# Substitutions in a minibinder against a PTS EIIA type-2 domain-containing protein

The target was a PTS EIIA type-2 domain-containing protein from Candidatus Lambdaproteobacteria.

Target sequence: MHFADSLALVAIDLNLKADSPIEVLEALVRLASKSHPFAAPNQIVSVLIERENLSTTGIGGGIAVPHCKTEQADRLIMAFGRAPGGVEFKALDQKPVQLFFLLLAPIEAANTHLKALAKIARFAKDSAVIDSLLNLESPQAVHQFLAEQSKG

Starting binder sequence: MKRTYKVPRSEEEFYALEFVDGVVTKNLMKAIYNSGREQLGYYKAGNVTIRLRLVKEGDKARAYATIDVDGEKDTYIYEYTEEELNQ

The two are predicted to dock like this:
């Protein structure tokens, strides 16, 4: 599984503007829409909100993985947002989140979605990966870095 | 740290366990230990559901992860002692 196949350059925002979990989810869906226009993006936002209300996707280390299945995805679709000031996201470690990975999967695709979640969770264990994601200065550099990190 | 030793029964369970291994870090479990607050995680990807319960129990921090693939469940227990958390 390579993130380069699911994450477009235009779906990377290194200065995501959001002050709440709902605003984050809205911004992330808009970001994904740049590479994959959705017929009903607000329906995706609603599903993400319901999913987040079940339990936080803020897994610690400043990382959250908002994710859902949607009929509007025909393949795994990703977006990456960095909010430098952090957003209160009720993360498992009770700290703000700066790094957001949106994952939108087809209703019938389990394995590719799960592999992506597992690879992102490994980033939370690696402070060097987190530091790079917080400090890389261009979407191109972030995209290349994520492609290299997802090869394993 | 000590985790339940089981061989995953499927590719899906293998990747679900890889996800849980990534989430259950020393830093997270230190936060659980220090706060004393239970935290719950719920993750779903296709036919896989992962339920995570993070809790301080006595002088230990424990994570209980139940991985459900098509209705068949396995539970994995992660344990950090106070000594391990403070190194």

All structures and binding outcomes described here were computed, and none was measured experimentally.

## The two binder helices

Variant 1 introduced L28F into the template (the best design so far, initially the starting binder), where L28 of helix 2 rested against target L92 and D93. The calculation strongly disfavored it. No reliable complex emerged, possibly because the rigid aromatic ring could not fit the space occupied by leucine.

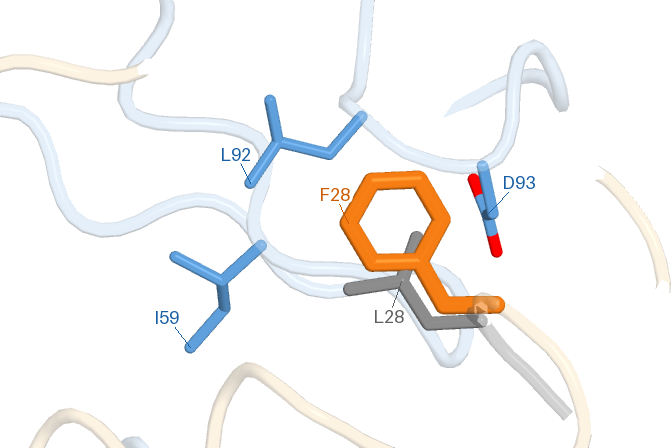
L28F beside target I59, L92 and D93, with the old side chain in gray, the new one in orange and target residues in blue. Throughout, dashed lines are the polar contacts of just the one model drawn; the text follows the consensus of the predictions, so the two can differ.

Variant 2 combined E11H, L40F and A45K. Binder E11, in helix 1, hydrogen-bonded to target N111 and formed a salt bridge with K115; in strand 1, L40 grazed target S55 and L92, and A45 lay against target H113 and L114. The combination was far inferior by the score. Its binding mode was uncertain, and the lost acid, added bulk or new positive charge could each have contributed.

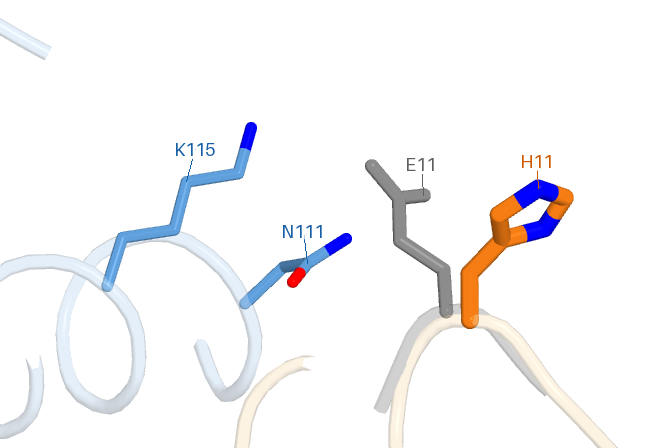
E11H near target N111 and K115, with the variant superimposed on the earlier design's pose.

Variant 3 carried E11Y alone, replacing the glutamate that engaged target N111 and K115. This was predicted to be highly deleterious. The binder could not be placed with confidence, suggesting that a large, uncharged ring was a poor substitute beside these polar residues.

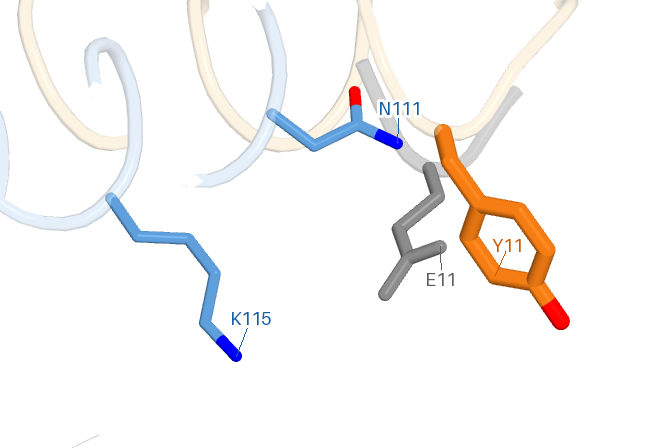
E11Y with target N111 and K115.

In variant 4, E11D shortened the same acidic side chain, while V23R replaced a helix 1 valine that contacted target I59. The pair was heavily disfavored by the calculation and yielded no dependable pose. Aspartate may have lacked the necessary reach, or arginine may have been ill suited to a nonpolar neighbor.

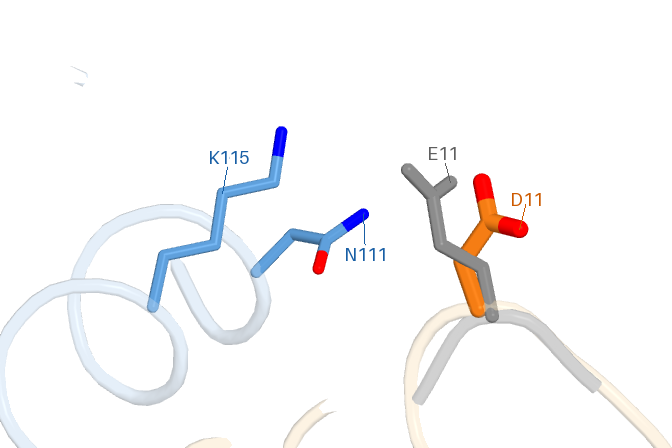
E11D near target N111 and K115, overlaid on the earlier design's pose.

## The binder strands and adjoining loops

Variant 5 paired K44L with L54W. Binder K44, in strand 1, only brushed target H67, K69 and H113, and binder L54, in strand 2, contacted target L92. The variant was inferior by the score. L44 lay against target R51 and made a backbone hydrogen bond with H67, and W54 retained the contact with target L92. However, binder L28 and A31 both lost target D93, so the local gains may have come at the cost of displacing helix 2.

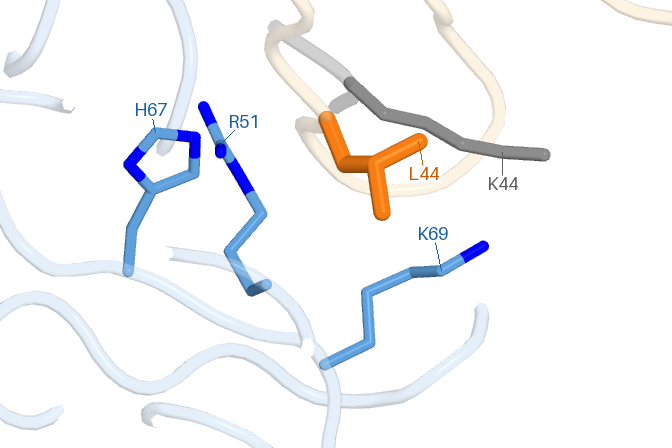
K44L with target R51, H67 and K69.

Variant 6 comprised R37K, Q39F and Y42E. Binder R37, in a loop, lay at the edge of target Q94, and Q39 lightly touched target L92 and Q94. Binder Y42 made backbone hydrogen bonds with target R51 and S55 and rested on target L54. The predicted effect was severely deleterious, and no credible complex was obtained. Y42 had been the most engaged of the three, making its replacement a plausible but untested cause.

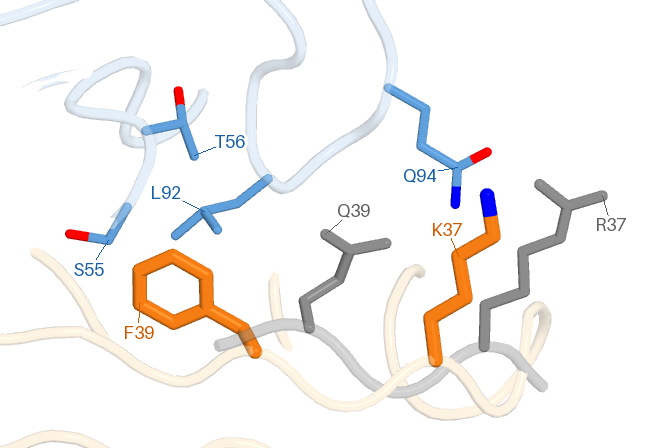
Q39F and R37K with target S55, T56, L92 and Q94.

Variant 7 made the substitution T25N in the loop between the binder helices, where threonine contacted target K125. It was strongly favored by the calculation and became the template. N25 touched the same lysine, so the contacts did not explain the gain. Asparagine adopts turn conformations more readily than the β-branched threonine and may have suited the loop better.

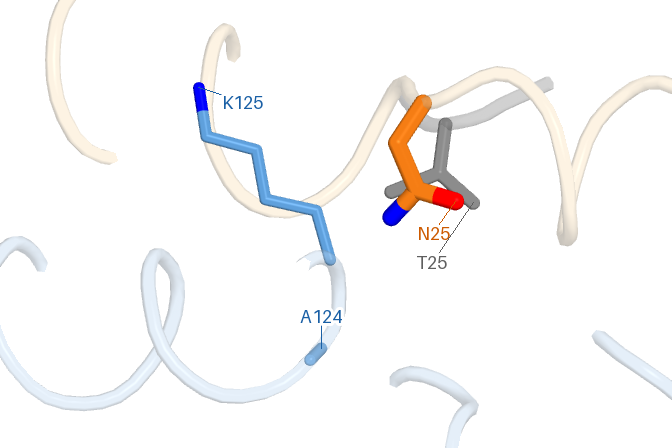
T25N with target A124 and K125.

## Helix 1 and strand 1

Variant 8 brought together E11A, F19Y and Y42H. In the new template, E11 paired with target K115, F19 sat on target L117, A118 and A121, and Y42 engaged target R51, L54 and S55. By the score, the variant was markedly inferior. A11 merely grazed target N111, and H42 kept the backbone hydrogen bonds but lost target L54. Y19 retained its partners, although its hydroxyl may have been unwelcome on that nonpolar patch. The individual effects could not be separated.

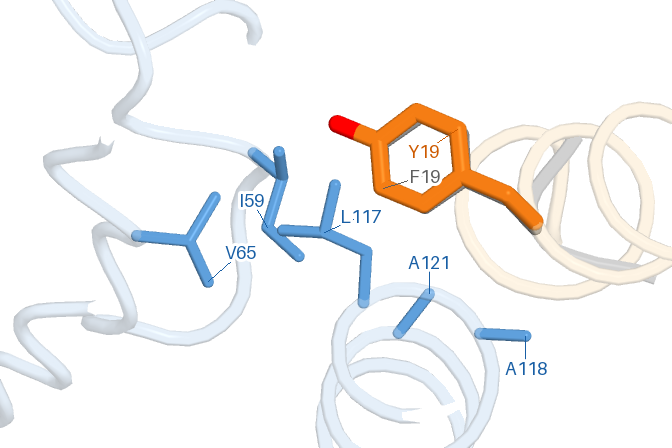
F19Y with target I59, V65, L117, A118 and A121.

Variant 9 combined F19Y, at the same target patch, with Y43Q and G46A. Binder Y43 contacted target I59, and the loop residue G46 was marginally in contact with target K69. The calculation disfavored this set by a wide margin, and the pose was unresolved. The added hydroxyl, the missing ring at position 43 or the reduced flexibility of the loop could have been responsible.

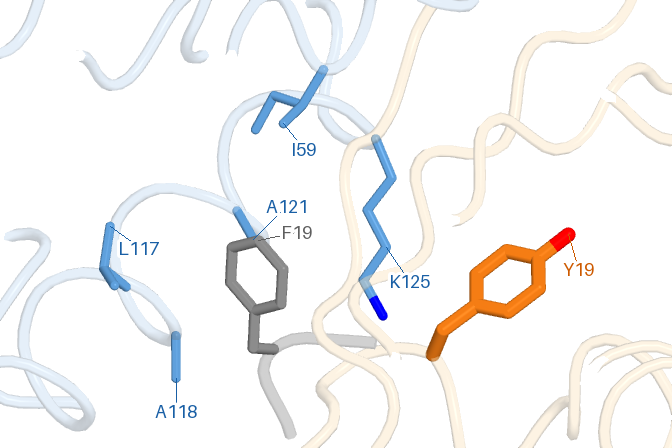
F19Y near target I59, L117, A118, A121 and K125, superimposed on the earlier design's pose.

Variant 10 contained only E11I, replacing the partner of target K115. The substitution was predicted to be strongly deleterious. I11 made no salt bridge and scarcely reached target N111. Further away, binder Y42 lost its backbone hydrogen bond to target R51, while binder L40 gained one to target S55. This suggested that position 11 influenced how the whole binder was seated.

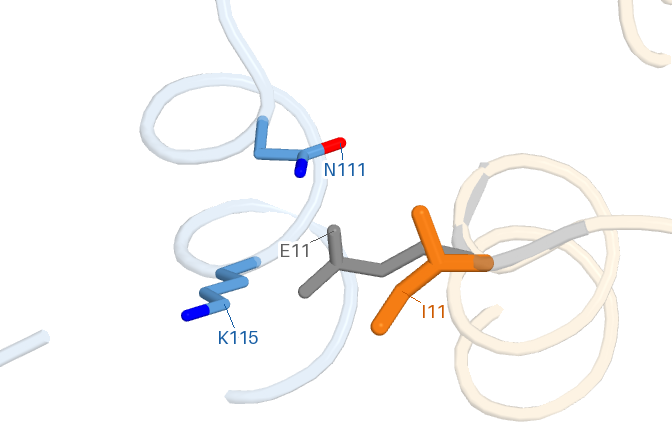
E11I with target N111 and K115.

Variant 11 introduced R37V and A45V. In the template, R37 hydrogen-bonded to target Q94 and A45 touched target L114. The pair was superior by the score and was carried forward. V37 retained only a faint contact with target Q94, whereas V45 reached target A110, H113 and L114. Fuller nonpolar packing at position 45 was a likely explanation, although neither substitution was tested alone. The gain came despite loss of the salt bridge between binder E11 and target K115, so that bond alone probably did not account for the value of the glutamate.

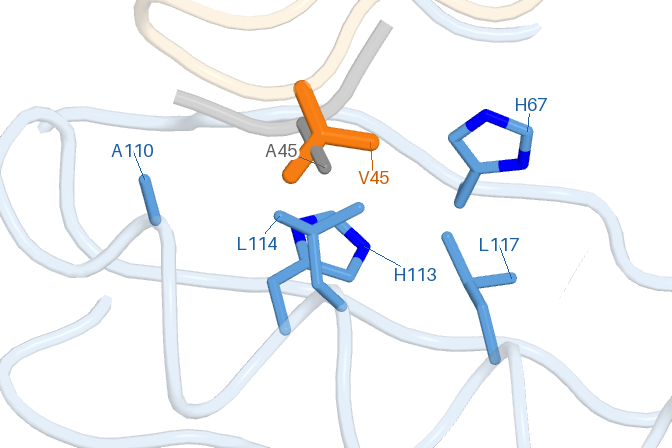
A45V with target H67, A110, H113, L114 and L117.

Variant 12 consisted of Y15H, D21Y and Q39R. Binder Y15 lay on target L114 and K115, D21 skimmed target K125, and Q39 rested on target L92. Together they were predicted to be deleterious. H15 added target N111 to its contacts, Y21 lay against target K125 with a backbone hydrogen bond, and R39 moved to hydrogen-bond with target Q94. Binder E18 also gained a salt bridge with target R122, and binder N25 reached target A124. These gains may have been outweighed near target L92, which binder positions 39 and 54 no longer covered, and at target Q94, which lost a hydrogen bond from binder S35.

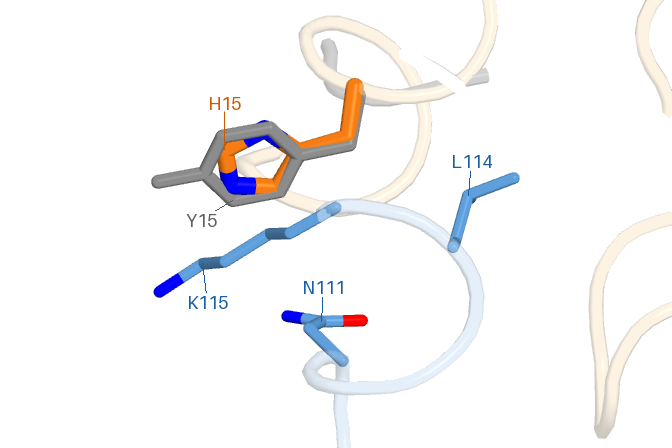
Y15H with target N111, L114 and K115.

## The target surface around L114 and K115

Variant 13 carried N25T, L40H and V45Y. Binder N25 contacted target K125, L40 lay just within reach of target S55 and L92, and V45 sat on target A110, H113 and L114. The variant proved far inferior by the score. T25 and H40 kept their predecessors' contacts, Y45 hydrogen-bonded to target H67 and lay against L114 and L117, and binder E11 regained its salt bridge. Reversing the favorable T25N substitution may have explained much of the decline, leaving the effect of the tyrosine uncertain.

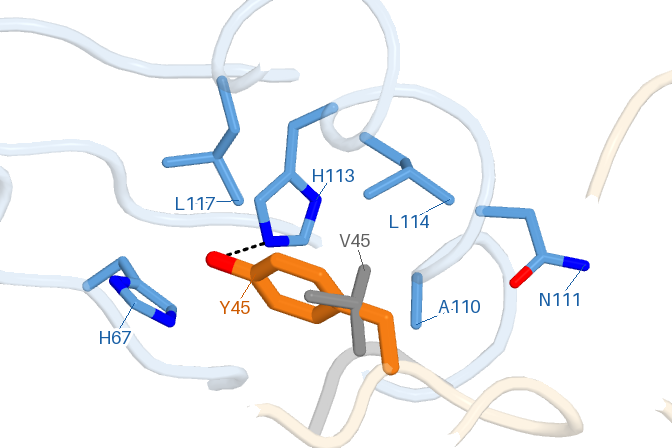
V45Y with target H67, A110, N111, H113, L114 and L117.

In variant 14, V45I lengthened the side chain lying against target A110, H113 and L114. It was predicted to be neutral, and the template kept valine. I45 exchanged target A110 for L117, suggesting that either branched aliphatic residue could fill this site about equally well.

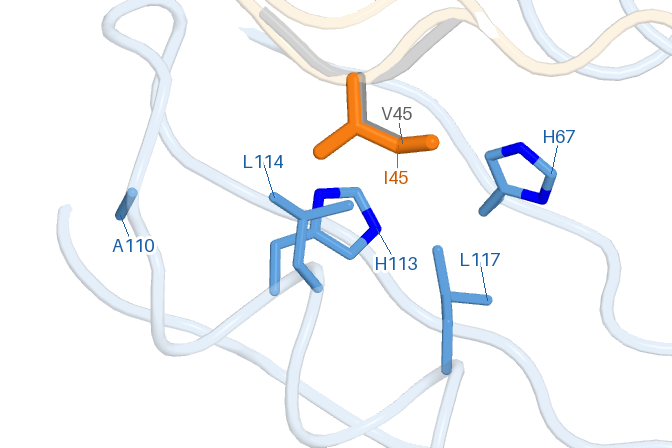
V45I with target H67, A110, H113, L114 and L117.

Variant 15 combined Y15D, Y43F and K44P. Binder Y15 rested on target L114 and K115, Y43 now only skirted target R51, T56, I59, H67 and L92, and K44 grazed target H67. The calculation favored the combination, which became the template. D15 kept both contacts and added a salt bridge with target K115, F43 settled on target I59, and P44 met target L54. Binder E11 also paired with target K115 again, and binder Q39 and Y42 gained packing with target Q94 and S55, respectively, while binder V45 lost target A110. Charge complementarity and closer nonpolar packing along strand 1 could both have contributed.

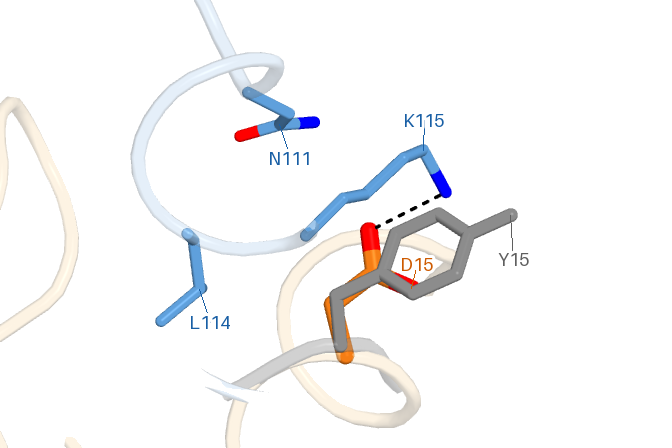
Y15D with target N111, L114 and K115.

Variant 16 paired E11A with S35V, replacing the salt-bridge partner of target K115 and a helix 2 serine that hydrogen-bonded to target Q94. The predicted result was sharply deleterious, with no trustworthy placement of the binder. Neither new side chain could make those polar bonds. The outcome matched earlier replacements of E11, so the role of S35V remained unclear.

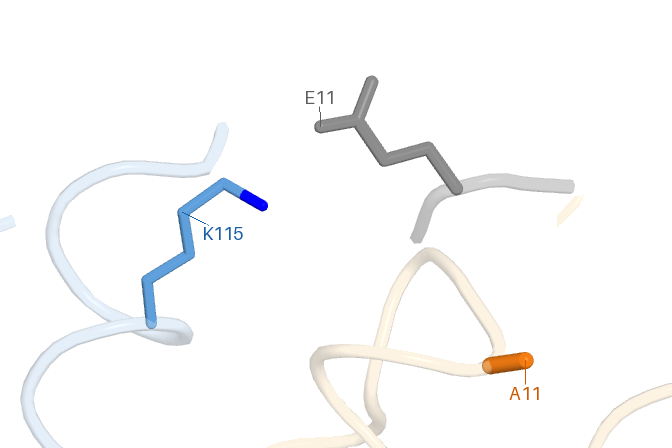
E11A near target K115, laid over the earlier design's pose.

Variant 17 carried Y5E and D15Y. The binder loop residue Y5 had no persistent target contact, whereas D15 touched target L114 and formed a salt bridge with K115. The variant was essentially equivalent by the score and was not retained. E5 likewise made no lasting contact, and Y15 lay on target L114 and K115. Binder E11 exchanged its salt bridge for a hydrogen bond to target N111. Unless Y5E masked a loss, the earlier gain probably owed more to positions 43 and 44 than to D15.

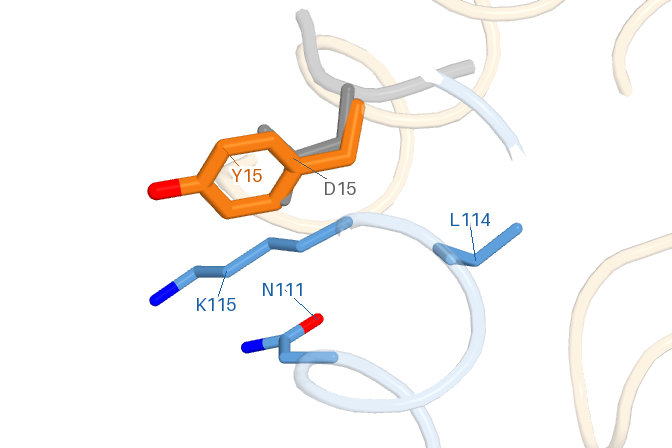
D15Y with target N111, L114 and K115.

## The target surface around I59 and K125

Variant 18 comprised N25F, L40F and F43V. Binder N25 contacted target K125, L40 brushed target L92, and F43 lay on target I59. This set was greatly disfavored by the calculation, and no convincing pose was found. Phenylalanine may have disturbed the loop or crowded position 40, or valine may have been too short to cover target I59.

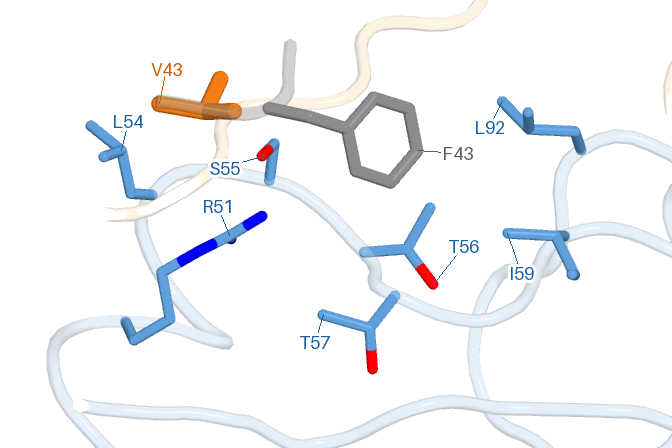
F43V near target R51, L54, S55, T56, T57, I59 and L92, superimposed on the earlier design's pose.

Variant 19 introduced N25K alone, at the loop position touching target K125. It was predicted to be deleterious and was not adopted. K25 hydrogen-bonded to the backbone of target I59 and lay against A124 and K125. These added contacts did not account for the decline, which may have reflected repulsion between the two lysines or the loss of a loop conformation suited to asparagine.

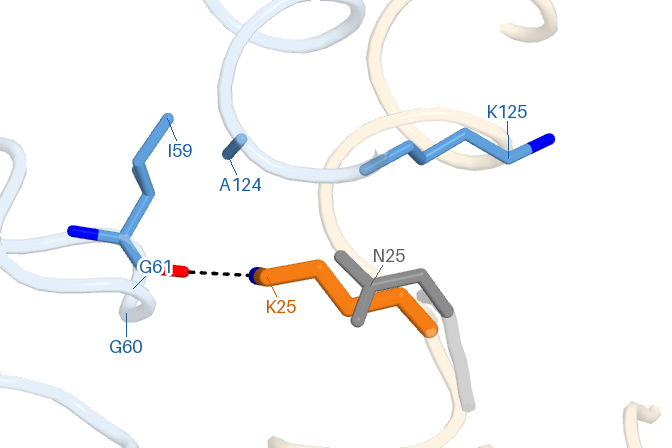
N25K with target I59, G60, G61, A124 and K125.

## The interface as a whole

The best design was variant 15, which carried Y15D, T25N, R37V, Y43F, K44P and A45V. It was far superior to the starting binder by the score, and its interface was predicted with confidence.

Final binder sequence: MKRTYKVPRSEEEFDALEFVDGVVNKNLMKAIYNSGVEQLGYFPVGNVTIRLRLVKEGDKARAYATIDVDGEKDTYIYEYTEEELNQ

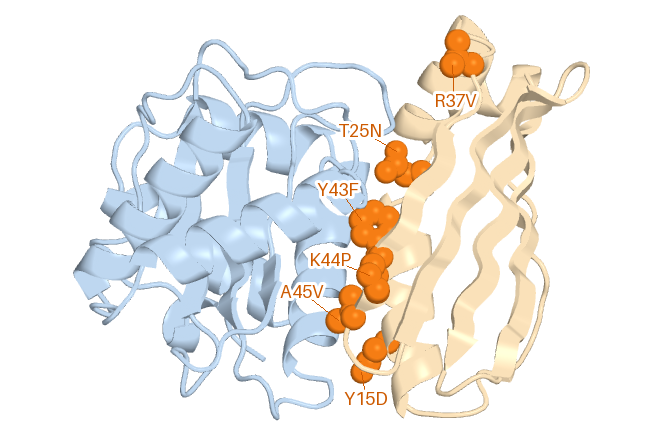
The final complex, with the target in pale blue, the binder in pale orange and side chains differing from the start as orange spheres.

The predictions favored nonpolar coverage of the target helix bearing L114, with binder F19 on target L117, A118 and A121, valine or isoleucine at binder position 45, and binder V48 on target L114. Binder V23 and F43 covered target I59, and binder L28, Q39 and L54 met target L92. Binder Y42 held target R51 and S55 through backbone hydrogen bonds and, with P44, rested on target L54. Most of these residues were varied only in combination or not at all, so their individual requirements were less certain.

The clearest predicted preferences were polar: glutamate at binder position 11, beside target N111 and K115, and asparagine at position 25, beside target K125. Position 15 appeared to accept either aspartate or tyrosine. Binder N27 and S35 supplied further hydrogen bonds to target S127 and Q94.

The calculations argued against replacing binder E11, enlarging L28 to phenylalanine, or placing threonine or lysine at position 25. They also disfavored variants that gained contacts elsewhere while loosening the binder's hold on target L92 and D93.